The target is a DUF7742 domain-containing protein from Paracoccaceae.

Target sequence: MRTITHADVVRVARSVMRVPEPCVRAEISRYLAQAHAADLYRKRFGRIHPFWGNGSLGGAVPHLPAGCMEHSLSSPAYLRAIASVIEAVLDWRDRAE

Starting antibody Fv, numbered sequentially along each chain: VH: QVQLVQSGAEVKKPGSSVKVSCEASGVTFDDYVISWVRQAPGQGLEWMGGIIPDFGTINYAQKFQGRVTITADGLTSTVYMELSRLRSEDTAVYFCARIESEDDSDALPFAIWGQGTMVTVSA VL: DIQMTQSPSSLSASVGDRVTITCRASQSVSNKLNWYQQKPGKAPSLLIFSASSLQSGVPSRFSGSGSGTDFTLTISSLQPEDFATYYCQQTYSSQWTFGQGTKVEIK

All structures and binding effects here are computed predictions, not measurements.

## Design 1

What does heavy Asp54Thr + Asn59Gln + Ser101Leu do to the starting antibody?

Prediction: It is predicted to improve binding. Heavy Gln59 keeps asparagine's packing against target Phe51 and now hydrogen-bonds to target Trp52, perhaps through its longer reach. Heavy positions 54 and 101 turn glancing contacts into backbone hydrogen bonds with target Arg44 and Arg47, respectively, and the leucine also rests on target Pro50. No mutation can take sole credit. This design becomes the template, the base for further mutations.

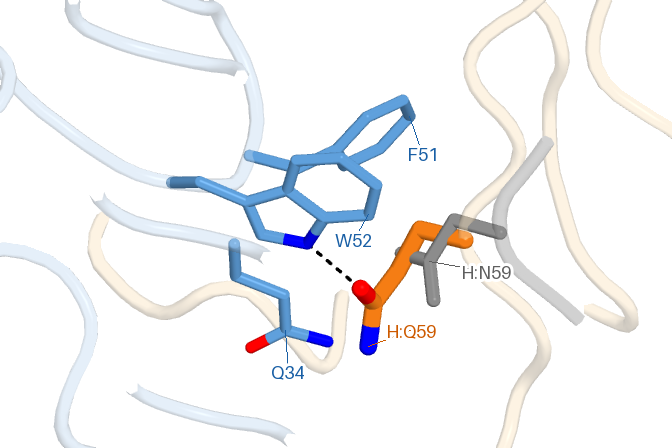
Heavy Asn59Gln, with the old side chain gray, the new one orange, and target Gln34, Phe51 and Trp52 blue. In every panel, a dashed line is a polar contact in that particular model; a bond that most other predictions lack is treated as absent in the text.

## Design 2

How does heavy Leu101Ser + heavy Leu108Tyr + light Tyr92Met compare with the template?

Prediction: The combination is predicted to diminish binding. Heavy Tyr108 retains leucine's contact with target Pro50 and adds hydrogen bonds to target Tyr41 and the Ile48 backbone. But heavy Ser101 lets go of target Arg47 and Pro50, and light Met92 only grazes target His63, where tyrosine packed. These losses may outweigh the gains.

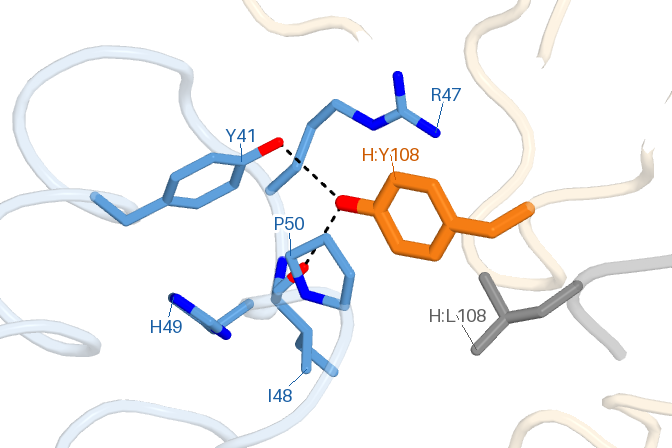
Heavy Leu108Tyr with target Tyr41, Arg47, Ile48 and Pro50.

## Design 3

What happens with heavy Asp31Val + Ile58Trp + Gln59Ile?

Prediction: These mutations are predicted to impair binding severely. No reliable complex emerges, so the new contacts are unknown. In the template, heavy Asp31 forms a salt bridge with target Arg47, and heavy Gln59 hydrogen-bonds to target Trp52. Their nonpolar replacements can do neither, which may contribute.

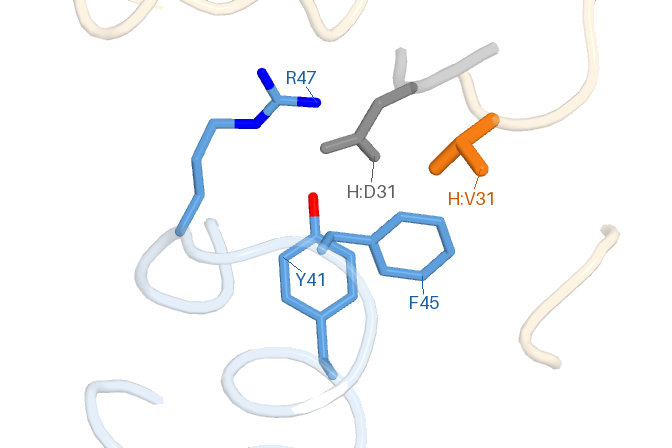
Heavy Asp31Val with target Tyr41, Phe45 and Arg47.

## Design 4

How does heavy Gly50Ser + Thr54Ser + Leu101Ile fare?

Prediction: It is predicted to diminish binding sharply. Heavy Ser54 preserves the backbone hydrogen bond to target Arg44, but heavy Ile101 loses the one to target Arg47. Heavy Ser50 settles against target Phe51, while heavy Val33 loses that ring and target Pro50. Even small substitutions may disturb a close fit.

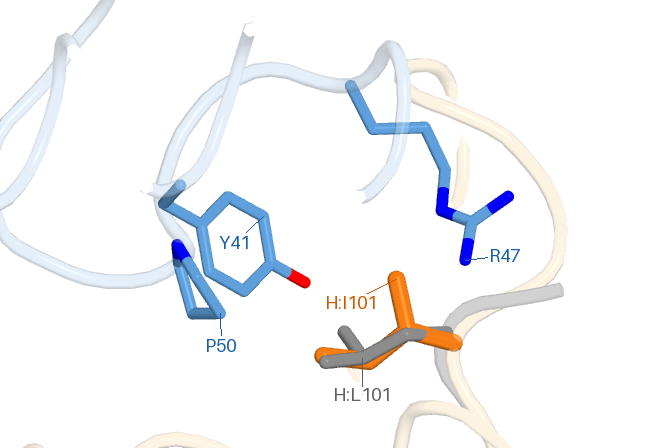
Heavy Leu101Ile with target Tyr41, Arg47 and Pro50.

## Design 5

What is the effect of heavy Asp31Glu + Gln59Arg + Leu101Glu?

Prediction: The set is predicted to impair binding greatly. The antibody cannot be placed with confidence, so explanations are tentative. Charges replace neutral side chains that lay against target Phe51 and Pro50, and burying charge on such nonpolar surfaces is usually costly.

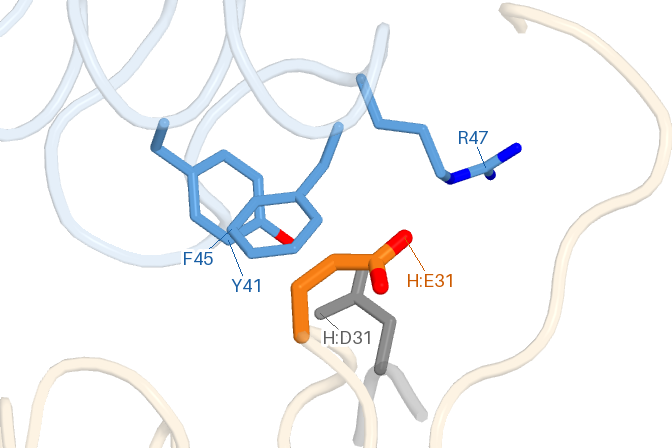
Heavy Asp31Glu with target Tyr41, Phe45 and Arg47.

## Design 6

What about heavy Phe55Asp + heavy Leu101Gly + light Ser93Lys?

Prediction: Together they are predicted to diminish binding steeply. The bound arrangement is uncertain. The template's heavy Phe55 nestles against Leu40, Tyr41, Arg44 and Phe45 on a target helix, a largely hydrophobic patch that probably suits a small, charged aspartate poorly. Heavy Gly101 also lacks the side chain that met target Pro50.

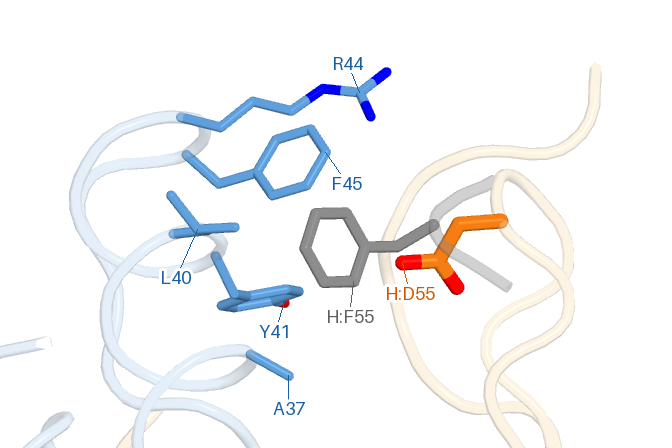
Heavy Phe55Asp with target Leu40, Tyr41, Arg44 and Phe45.

## Design 7

How does heavy Phe55Asp + heavy Leu108Phe + light Ser93Tyr perform?

Prediction: This design is predicted to impair binding strongly. Heavy Asp55 makes no lasting contact with the helix that phenylalanine covered. Heavy Phe108 adds packing against target Ile48, and light Tyr93 reaches target His63, but new aromatic contacts elsewhere apparently cannot compensate.

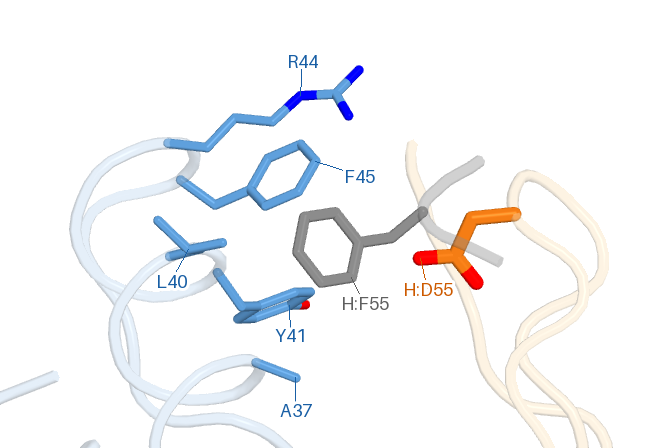
Heavy Phe55Asp beside target Ala37, Leu40, Tyr41, Arg44 and Phe45.

## Design 8

What follows from heavy Leu101Tyr + light Tyr92Phe + light Trp96Leu?

Prediction: The trio is predicted to diminish binding greatly. Heavy Tyr101 lies against target Arg47 but gives up leucine's backbone hydrogen bond to it, along with the packing on target Pro50. Light Phe92 and Leu96 still meet target His63 and Phe51, respectively, though leucine offers less surface than tryptophan. Either chain could be responsible.

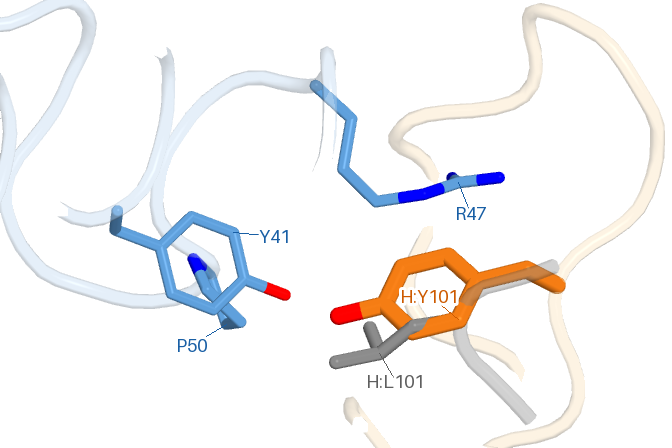
Heavy Leu101Tyr with target Tyr41, Arg47 and Pro50.

## Design 9

Where does heavy Gln59Leu + heavy Leu108Ile + light Tyr92Ile lead?

Prediction: It is predicted to impair binding severely. There is no dependable bound structure to inspect. Heavy Leu59 cannot reproduce glutamine's hydrogen bond to target Trp52, and light Ile92 lacks the ring that met target His63. Both are plausible costs.

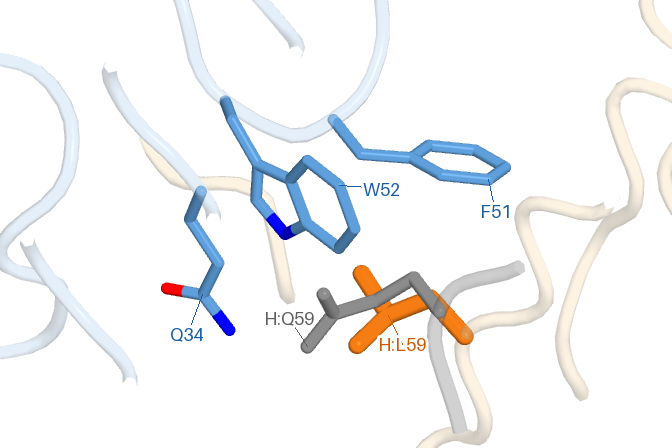
Heavy Gln59Leu with target Gln34, Phe51 and Trp52.

## Design 10

What does heavy Asp30Ser + Asp31Gly + Ala111Glu do?

Prediction: These mutations are predicted to boost binding. Heavy Gly31 gives up aspartate's packing and its salt bridge with target Arg47, but hydrogen-bonds to target Tyr41 through its backbone. Heavy Phe29 now packs against target Phe45 and Arg47, and heavy Leu101 shifts its packing from target Pro50 to Arg47.

Glycine's flexibility may let the loop settle differently, although its effect is not isolated. Heavy Ser30 only brushes target Phe45, and heavy Glu111 has no stable target contact. All three mutations carry forward into the new template.

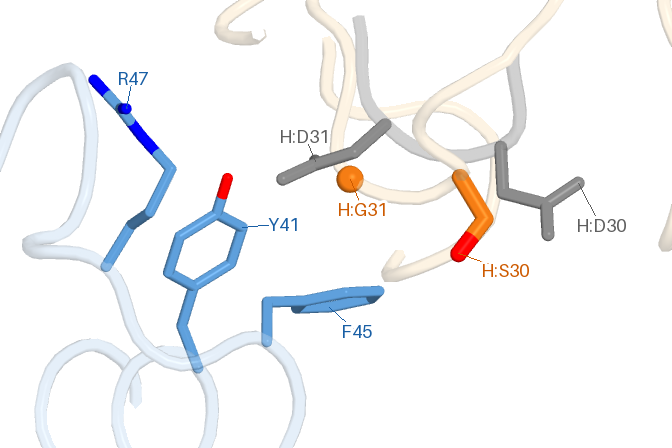
Heavy Asp31Gly + Asp30Ser with target Tyr41, Phe45 and Arg47.

## Design 11

How does heavy Ser30Asp + Leu101Tyr + Asp106Pro compare with the new template?

Prediction: It is predicted to diminish binding sharply. Heavy Tyr101 gains hydrogen bonds to target Tyr41 and the Ile48 backbone, and heavy Asp30 gains a backbone bond to target Arg47. However, that arginine loses its salt bridge with heavy Asp106, its backbone bond with heavy Leu101 and its packing with heavy Phe29. This network may matter more than the added bonds.

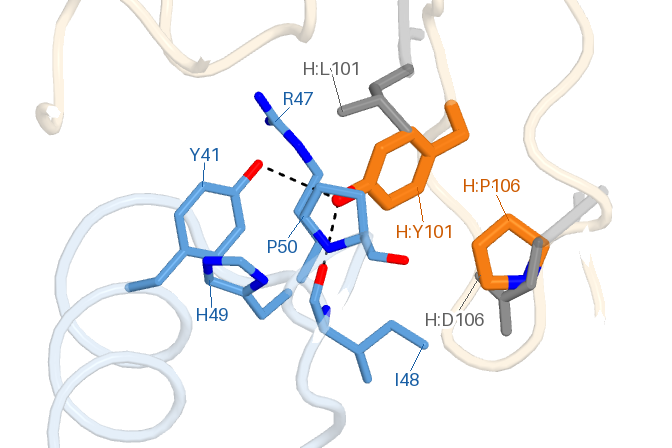
Heavy Leu101Tyr + Asp106Pro with target Tyr41, Arg47, Ile48 and Pro50.

## Design 12

What happens with heavy Asp104Tyr + Ser105Thr + Asp106Pro?

Prediction: The changes are predicted to impair binding strongly. Heavy Tyr104 packs against target Arg47, but the arginine loses its salt bridge with heavy Asp106 and its backbone hydrogen bonds with heavy Asp103 and Ser105. Proline removes a charge and restricts the backbone, which may help pull this CDR-H3 arrangement apart.

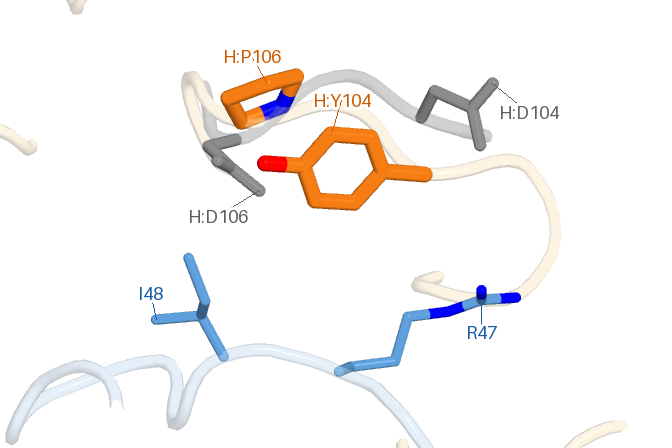
Heavy Asp104Tyr + Asp106Pro with target Arg47 and Ile48.

## Design 13

What is the effect of heavy Gly50His + Ile52Val + Thr54Ile?

Prediction: This set is predicted to diminish binding greatly. How it would dock is unclear. Histidine might crowd target Phe51, which heavy Gly50 only skimmed, while valine shortens the heavy Ile52 side chain that spanned target Tyr41, His49 and Pro50.

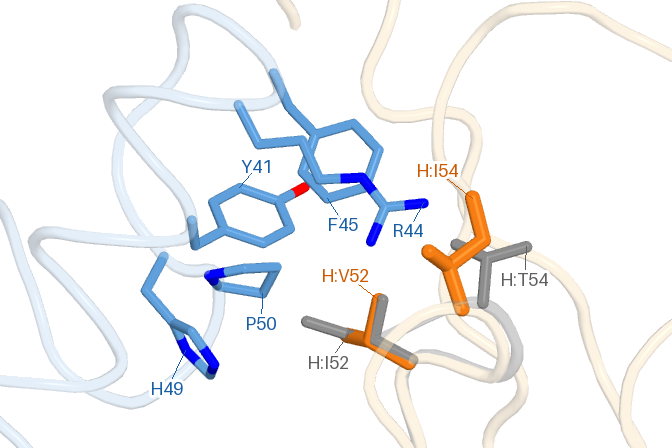
Heavy Ile52Val + Thr54Ile laid onto the template's pose, with target Tyr41, Arg44, Phe45, His49 and Pro50.

## Design 14

How does heavy Ile52Leu + heavy Gln59Asp + light Gln27Pro fare?

Prediction: It is predicted to impair binding severely. With no trustworthy complex, only the old contacts offer clues. Leucine's different branching may fit target Tyr41, His49 and Pro50 less well, and aspartate brings a charge beside target Phe51 and Trp52. Light Gln27 made only faint contact with the target.

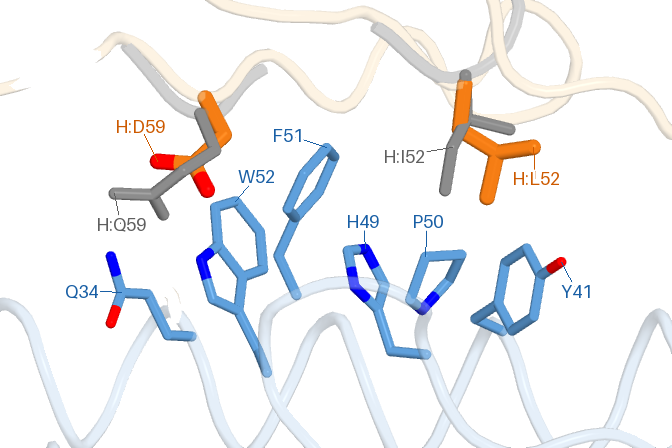
Heavy Ile52Leu + Gln59Asp laid onto the template's pose, with target Tyr41, His49, Pro50, Phe51 and Trp52.

## Design 15

What about heavy Asp103Asn + heavy Leu108Gly + light Ser93Arg?

Prediction: The combination is predicted to diminish binding. Heavy Asn103 loses the backbone hydrogen bond to target Arg47, and heavy Gly108 no longer reaches target Pro50. Light Arg93 gains hydrogen bonds to the backbones of target Gly59 and Val61, but sits near target Arg11, where repulsion may offset the benefit.

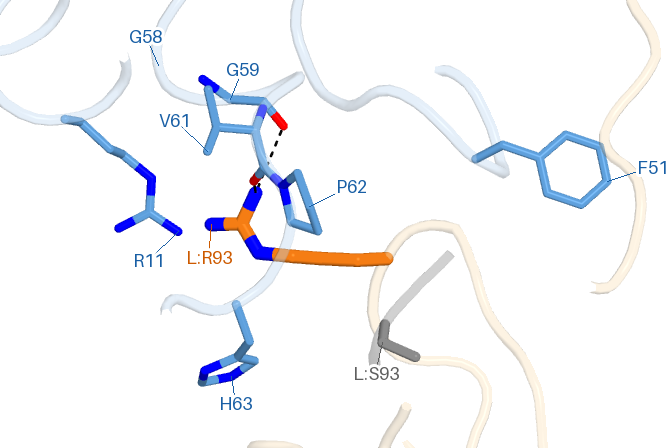
Light Ser93Arg with target Arg11, Gly59, Val61, Pro62 and His63.

## What the predictions favor

The best overall is Design 10, which carries heavy Asp30Ser + Asp31Gly + Asp54Thr + Asn59Gln + Ser101Leu + Ala111Glu and is predicted to improve binding greatly over the start.

Final sequence: VH: QVQLVQSGAEVKKPGSSVKVSCEASGVTFSGYVISWVRQAPGQGLEWMGGIIPTFGTIQYAQKFQGRVTITADGLTSTVYMELSRLRSEDTAVYFCARIELEDDSDALPFEIWGQGTMVTVSA VL: DIQMTQSPSSLSASVGDRVTITCRASQSVSNKLNWYQQKPGKAPSLLIFSASSLQSGVPSRFSGSGSGTDFTLTISSLQPEDFATYYCQQTYSSQWTFGQGTKVEIK

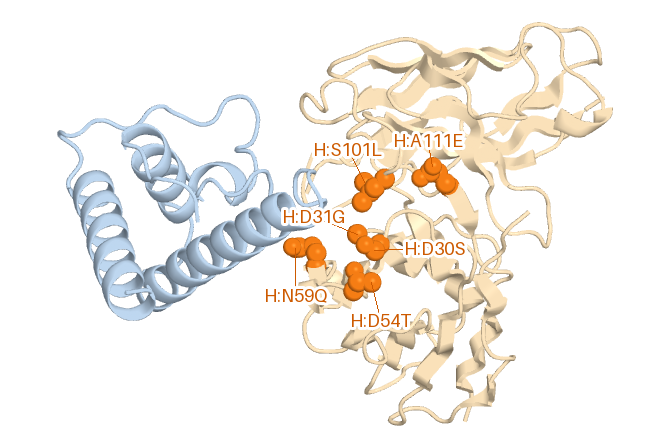
The final complex, with the target pale blue, the antibody pale orange and side chains that differ from the start as orange spheres.

The predictions favor hydrophobic cover for the target's helix and the loop after it. That means an aromatic heavy Phe55 against target Leu40, Tyr41 and Phe45, aliphatic heavy Val33, Ile52 and Leu108 around target Pro50, and heavy Trp47 and light Trp96 against target Phe51. Neutral, polar heavy Thr57 and Gln59 supply hydrogen bonds to target His49 and Trp52, while light Tyr92 rests on target His63.

They also favor surrounding target Arg47, with packing from heavy Phe29 and Leu101, backbone hydrogen bonds from CDR-H3 and a negative charge at heavy 106. Small residues at heavy 30 and 31 accompany that arrangement.

Because mutations came in groups, lessons about single positions remain inferences. Still, the predictions argue against aspartate at heavy 55, charged or purely hydrophobic residues at heavy 59, proline at heavy 106 and every tested replacement of heavy Leu101. New contacts appear to be a poor trade when they cost these central ones.